# Designing a minibinder for a death-on-curing family toxin

The target is a type II toxin-antitoxin system death-on-curing family toxin from Meiothermus sp.

Target sequence: MPSPNSKEKYWYRYRGYQYPTVAYVEILHEAVIKEAGGLPGIKDQGLLDSAMHAPVRAVGGEDLYPTFFAKVAALGYFIARNHPFADGNKRTSFAVMADVLEKNGYYLQWEVSTATLIMPLLAAGHLEISGLRFALLHGCDLDTADDSL

Starting binder: MSEDYEKLVELIREFVESKDPEVLEEIIEQLKKIKRDTDDDEDSDILQKFIDFFENLKNKLKKKDKKSDLKKYAQNAKVFIGYFDGKAEINR

A model of the two together, with the target as the first chain:
């Protein structure tokens, strides 16, 4: 079964979409720190592994996050919320969501002012996964009906 | 409080459809109303950030010579409907 800890490169396929591996997000975080500054490194490997498993997390045989945009939202939510990295968790969360969307043919078009409001709300726990999913869909010029599967 | 957030969501949906700057002013006033009625300092600070966001959006609308950016501004307002729906549910 493909998983975020697989040895296969930086992306794995699950239910018709591609999702990043732990190795990919570690490289992305290094780039974020080099560009924006802050302390490098993983603060909590367990939290990082848990966040990266969100797309494939299932309970009773049913995905916990059933749609593509819900899975992307869960990835970003847990990175921003649980702080698996020493610094740069918000920037890494934004970057990984944008990269996953782009990898799968979507382009996140949030204005800077929108992103600057969303990401602190997300990190502080004031924006839940369902609200973030909604924001991602509309940031890609889509509606909730477009995320039915 | 639940009704106030429901009204806010209704106003945002109205702005998305109409793209009328007067509705955007109503959004800002509704946010100010909710902020005045809120006892929690963290919630008050968050509401102020939203007031500033929608004030900035209003200012961008007033500075444009053309209405070609109206869809973009409507989408920026629409992004936060999910957040305010959640606030309405929590405050029921």
């Amino acid at each position: 079964m493909p998983s975020p800890n697989s040895k296969e490169k930086y992306w794995y396929r699950y239910r018709g979409y591609q999702y990043p591996t732990v190795a990919y997000v570690e490289i992305l975080h290094e780039a974020v720190i080099k560009e924006a500054g802050g302390l490098p490194g993983i603060k909590d490997q367990g939290l990082l592994d848990s966040a990266m498993h969100a797309p494939v997390r299932a309970v009773g045989g049913e995905d916990l996050y059933p749609t593509f945009f819900a899975k992307v939202a869960a990835l970003g939510y847990f990175i921003a919320r649980n702080h698996p990295f020493a610094d740069g968790n918000k920037r890494t969360s934004f970057a990984v969501m944008a990269d996953v969307l782009e990898k799968n043919g979507y382009y996140l078009q949030w204005e800077v002012s929108t992103a600057t409001l969303i990401m602190p709300l997300l990190a502080a726990g004031h924006l839940e996964i369902s609200g973030l999913r909604f924001a991602l869909l509309h940031g890609c010029d889509l509606d909730t009906a477009d995320d039915s599967l | 409080m639940s009704e106030d957030y429901e009204k806010l969501v209704e106003l945002i949906r109205e702005f998305v459809e109409s793209k009328d700057p007067e509705v955007l002013e109503e959004i800002i006033e509704q946010l100010k109303k909710i902020k005045r009625d809120t006892d929690d300092d963290e919630d008050s600070d968050i509401l102020q950030k939203f007031i500033d966001f929608f004030e900035n959006l209003k200012n961008k609308l007033k500075k444009k010579d053309k209405k070609s950016d109206l869809k973009k501004y409507a989408q920026n307002a629409k992004v936060f409907i999910g957040y305010f729906d959640g606030k309405a549910e929590i405050n029921r």

All structures and binding effects here are predicted by computer, not measured in a lab.

## 1. K72H and Q75V

The first design changes the binder's K to H at position 72 and Q to V at position 75. K72 forms a salt bridge with target E111, and Q75 hydrogen-bonds to target D141.

The model says the pair greatly weakens the interface, and it cannot place the variant reliably. Histidine is mostly uncharged and valine's side chain cannot hydrogen-bond, so either loss could matter. The starting binder remains the working design.

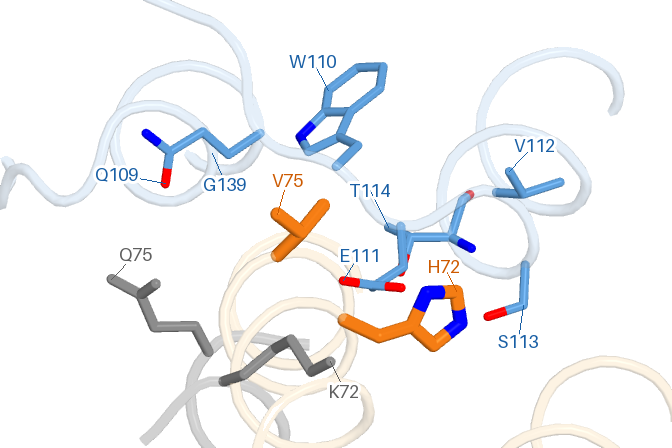
K to H at 72 and Q to V at 75, overlaid on the earlier pose near target E111, T114 and G139, with old side chains gray, new ones orange and target residues blue. Only one of the repeated predictions is pictured each time, with dashes for its possible hydrogen bonds; the text follows the consensus of the predictions, so the two can differ.

## 2. K49P and K60E

Next come K to P at position 49 and K to E at position 60, both in the binder's third helix. K49 rests against target L117, while K60 has no lasting target contact.

The pair is predicted to hinder binding and is dropped. P49 still meets L117, and binder N76 gains contact with target W110, but polar links from the fourth helix to target D141 and D143 disappear. Proline may distort its helix, though the charge reversal could also contribute.

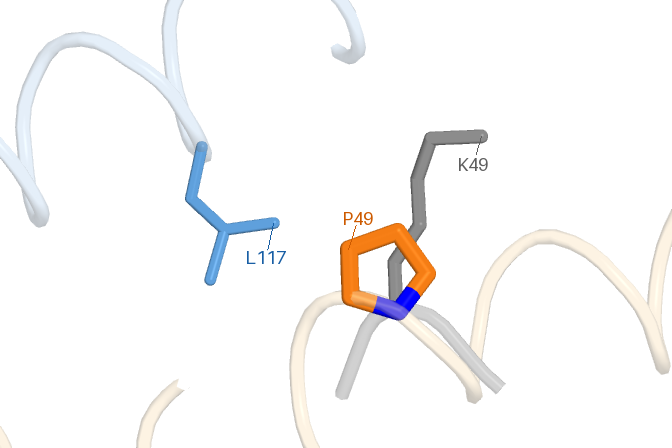
K to P at position 49, beside target L117.

## 3. G82T

This design swaps G to T at position 82, in the fourth helix. The glycine only grazes target G131 and F134.

According to the prediction, the variant binds far worse than the working design, with no dependable placement, so glycine stays. The helix probably runs too close to the target here to admit a branched side chain.

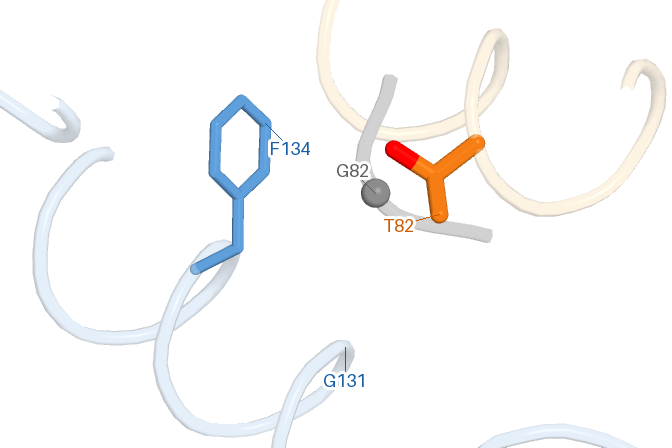
G to T at position 82, with target G131 and F134.

## 4. E42W and F50I

The substitutions are E to W at position 42 and F to I at position 50. E42 hydrogen-bonds to target H126, and F50 lies against target L117 and L121.

This form is expected to grip much less tightly and is set aside. Its binding mode is unresolved. Tryptophan cannot accept a hydrogen bond as glutamate does, and isoleucine covers less surface than phenylalanine, but their effects cannot be separated.

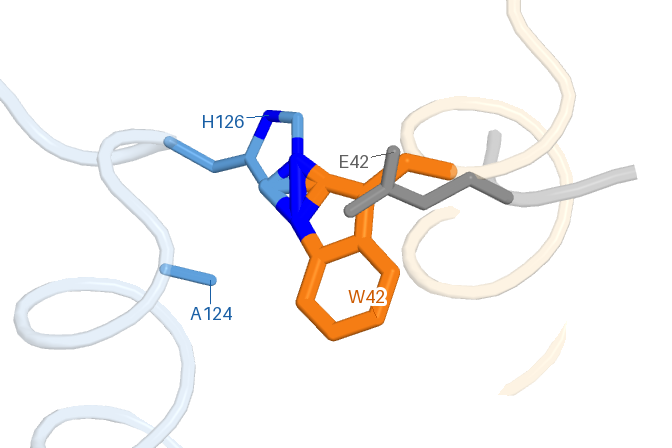
E to W at position 42, near target A124 and H126.

## 5. I46N and V79Y

Here we have I to N at position 46 and V to Y at position 79. I46 touches target L121 and H126, while V79 nestles among target T114, I118 and A135.

Predicted affinity falls sharply, no convincing complex emerges, and neither change is kept. Asparagine puts a polar group against a leucine, and tyrosine may overfill the valine's space. Either could be responsible.

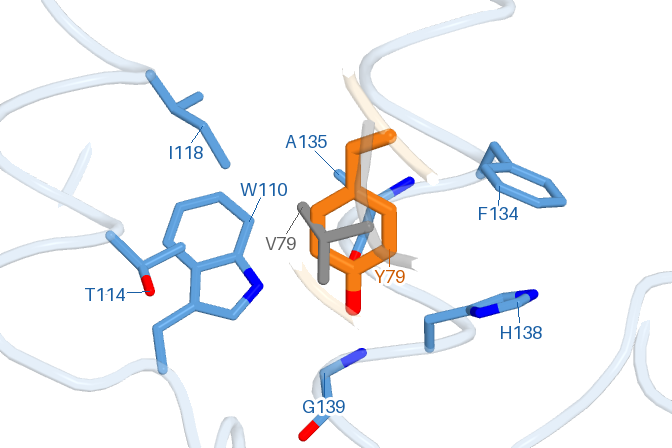
V to Y at position 79, among target W110, T114, I118, A135 and H138.

## 6. I46A

A single substitution, I to A at position 46, shortens the side chain that meets target L121 and H126.

The model reports a much weaker interface and an uncertain placement, so isoleucine stays. Alanine is still nonpolar, which suggests that this position needs enough bulk to reach the target as well.

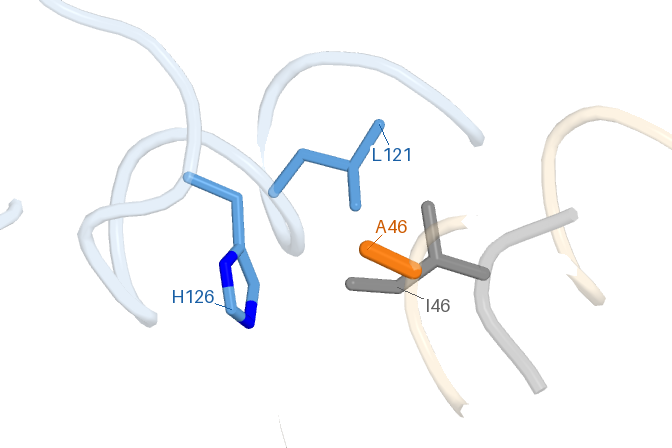
I to A at position 46, facing target L121 and H126.

## 7. N56E

This design changes N to E at position 56, where the asparagine just brushes target S113.

The substitution is predicted to hinder binding and is not kept. E56 has equally little contact with S113, while the salt bridge from binder K78 to target D143 is lost. The local contacts do not explain the decline.

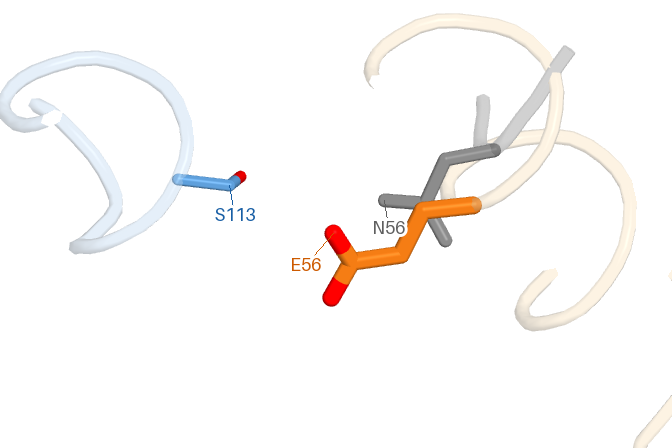
N to E at position 56, near target S113.

## 8. F53V

Now comes F to V at position 53. The ring lies across S113, T114 and L117 on a target helix.

According to the prediction, the variant binds far worse than the working design and has no trustworthy pose, so it is discarded. Valine is probably too short to cover that stretch, and it also suits helices less well.

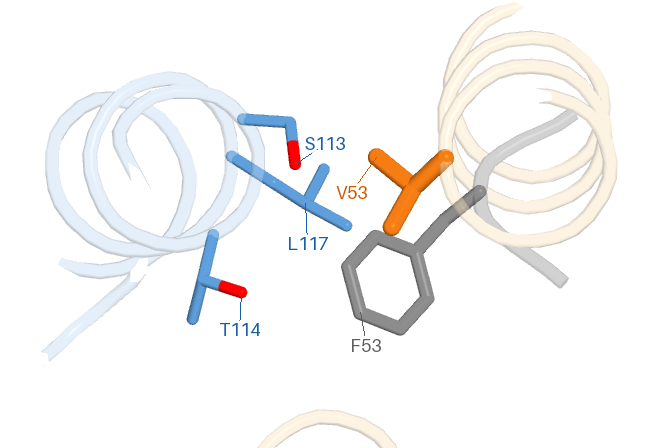
F to V at position 53, with target S113, T114 and L117.

## 9. F50N and F53Q

This design combines F to N at position 50 with F to Q at position 53. Between them, these rings cover target S113, T114, L117 and L121.

The computed grip is much looser, the model cannot settle on a complex, and the working design stands. Small polar amides are likely poor partners for the target's leucines, although the pair does not reveal which change costs more.

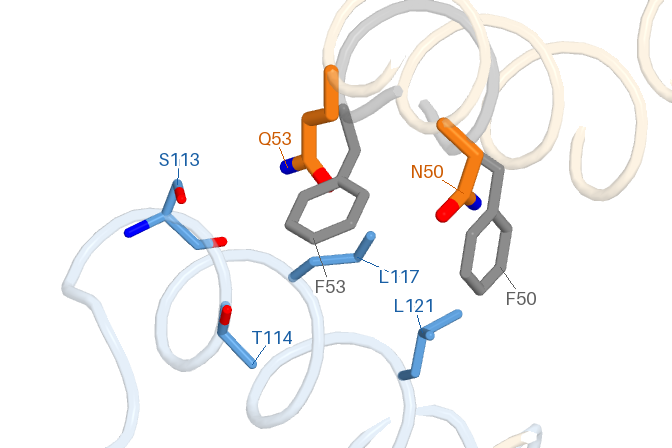
F to N at 50 and F to Q at 53, overlaid on the earlier pose beside target S113, T114, L117 and L121.

## 10. K60S

Here the change is K to S at position 60, a third-helix site that makes no consistent contact with the target.

Predicted affinity weakens and the placement becomes unreliable, so lysine stays. No direct contact accounts for this. Both designs that replace K60 fare worse, so its charge or its preference for helices might help indirectly.

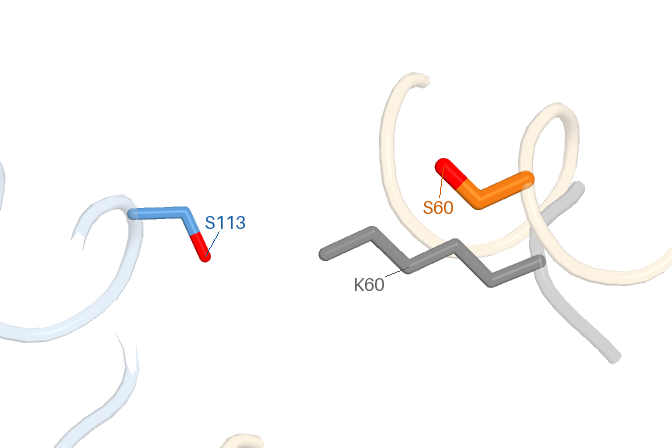
K to S at position 60, shown with target S113.

## 11. Y83F

Changing Y to F at position 83 removes the hydroxyl from a ring that leans on target H126 and L127.

The model says the interface is about as strong as before. F83 keeps those contacts, though binder V79 loses touch with target I118. The ring seems to matter more than its hydroxyl. With no clear gain, the working design keeps tyrosine.

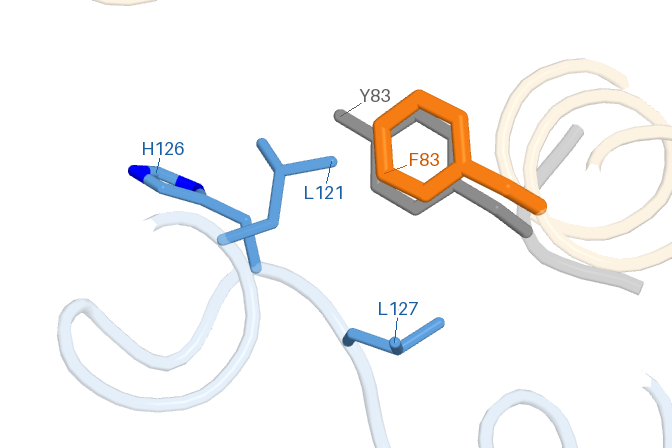
Y to F at position 83, beside target L121, H126 and L127.

## 12. F50H

This design makes one change, F to H at position 50, opposite target L117 and L121.

The substitution is predicted to hinder binding severely, leaving no credible pose, and is dropped. Histidine is aromatic but smaller and more polar. Every replacement tried here is smaller than phenylalanine, consistent with a need for a large hydrophobic face, though only this design tests the position alone.

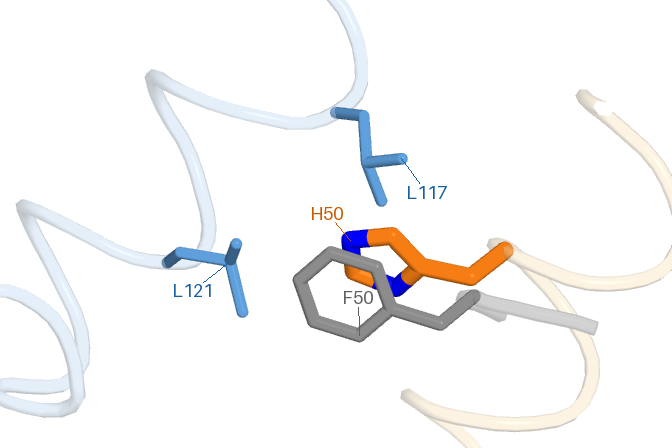
F to H at position 50, facing target L117 and L121.

## 13. F53Y and G86E

The substitutions are F to Y at position 53 and G to E at position 86. F53 covers target S113, T114 and L117, while G86, in the fourth helix, has no regular partner on the target.

According to the prediction, this variant binds far better, and it becomes the working design.

Y53 retains the ring contacts and adds a hydrogen bond to target T114. E86 reaches target E128 and hydrogen-bonds to S130 and the backbone of G131. Meanwhile, binder K49 leaves target L117, and binder K71 loses its salt bridge to target D141.

Tyrosine plausibly suits a patch that is part greasy and part polar. Glutamate suits the start of a target helix, where backbone NH groups often lack partners. Neither substitution is tested alone, so the gain belongs to the pair.

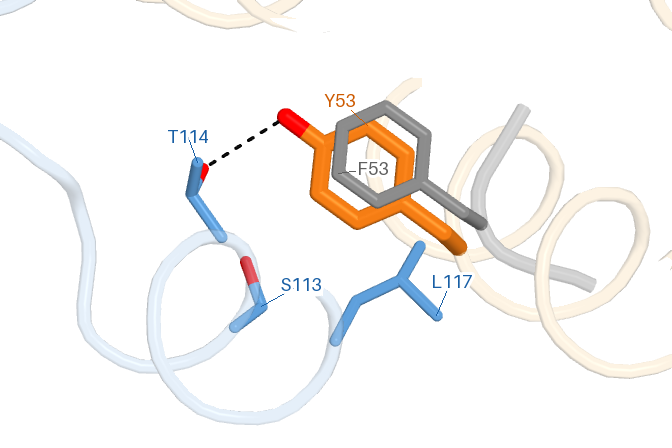
F to Y at position 53, with target S113, T114 and L117.

## 14. V79I

This design changes V to I at position 79. In the working design, the valine is surrounded by target W110, T114, I118, A135 and H138.

The isoleucine form is expected to grip much less tightly, so valine stays. Of those neighbors, I79 keeps only A135. Hydrogen bonds from binder Y53 to target T114 and from binder N76 to the target's E111 backbone also vanish. The extra carbon may be awkward to fit into a snug pocket.

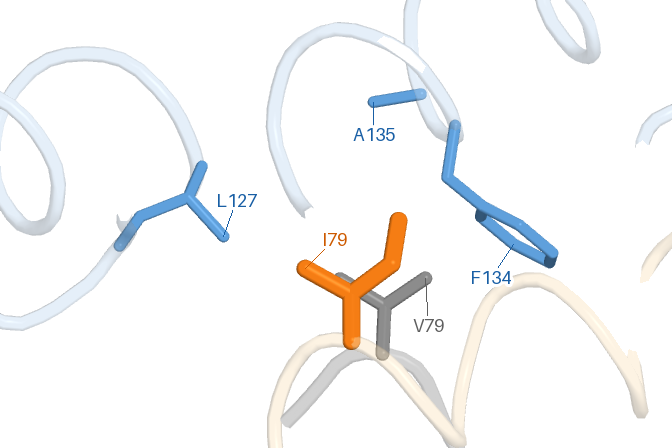
V to I at position 79, with the old binder overlaid on the new pose near target L127, F134 and A135.

## 15. N76Q

Next is N to Q at position 76. The asparagine hydrogen-bonds to target T114 and the backbone of target E111.

Predicted affinity improves, and this becomes the working design. Q76 preserves those bonds, adds one to the backbone of target Q109, and settles against W110. The same amide on a longer side chain apparently reaches more of this target loop.

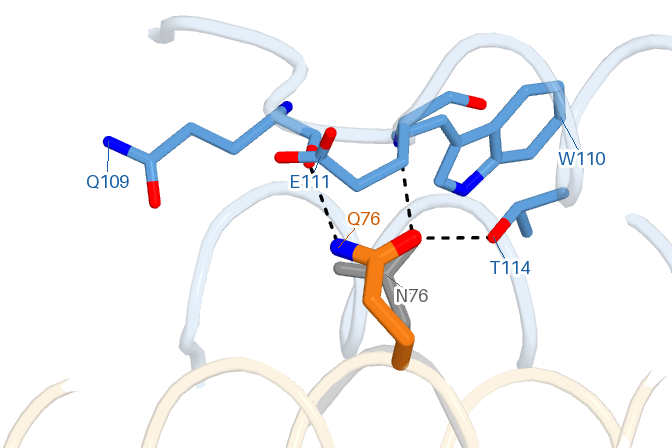
N to Q at position 76, beside target Q109, W110, E111 and T114.

## 16. D37K and V79I

This design pairs D to K at position 37 with V to I at position 79. D37, in the second helix, has no stable target contact. V79 still sits among target W110, T114, I118, A135 and H138.

The model says the pair weakens the interface, and both changes are dropped. K37 finds no steady partner either. This time I79 keeps most of the pocket contacts, but trades target I118 for G139. Both designs with I79 decline, suggesting a poorer fit than valine, although K37's share here is unknown.

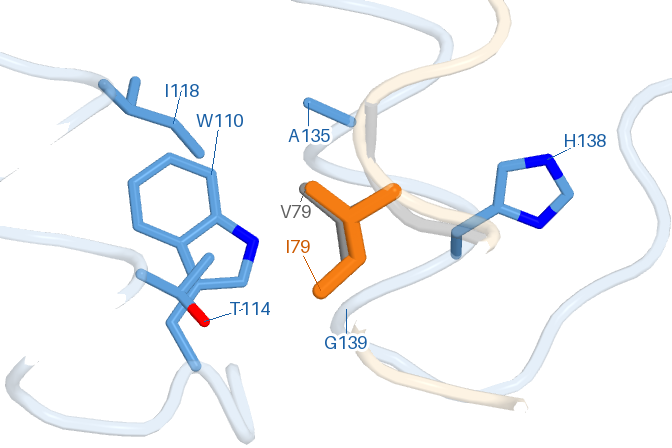
V to I at position 79, among target W110, T114, I118, A135, H138 and G139.

## What this target wants from a binder

The best design overall is design 15, which carries F to Y at position 53, N to Q at position 76 and G to E at position 86. It is predicted to bind far better than the starting binder, with a confidently modelled interface.

Final binder: MSEDYEKLVELIREFVESKDPEVLEEIIEQLKKIKRDTDDDEDSDILQKFIDYFENLKNKLKKKDKKSDLKKYAQQAKVFIGYFDEKAEINR

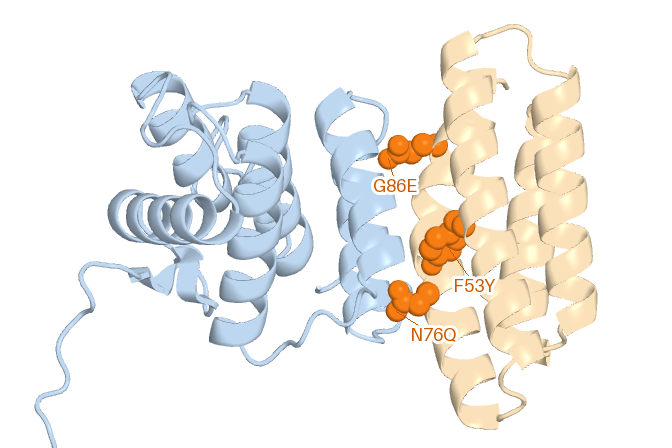
The final complex, with the target pale blue, the binder pale orange and side chains that differ from the start as orange spheres.

The predictions favor a closely fitted hydrophobic core over target L117, I118 and L121. On the binder, that means a bulky aliphatic residue at 46, phenylalanine at 50, a large ring at 53 and valine at 79. Either tyrosine or phenylalanine serves at 83. Binder F80 and I81 add further packing, though neither is varied.

Around the core, they favor polar groups that reach their partners. Glutamine at 76 engages the target's Q109 to E111 loop, while Y53 and E86, supported only as a pair, bond to target T114 and the E128 to G131 stretch. Binder E42 and K72 keep their links to target H126 and E111, though neither is tested alone.

The predictions argue against smaller side chains at binder positions 46, 50 and 53, larger ones at 79 and 82, and probably proline in the third helix. Positions with little target contact deserve care too, since glutamate at 56 and serine at 60 each lower predicted binding.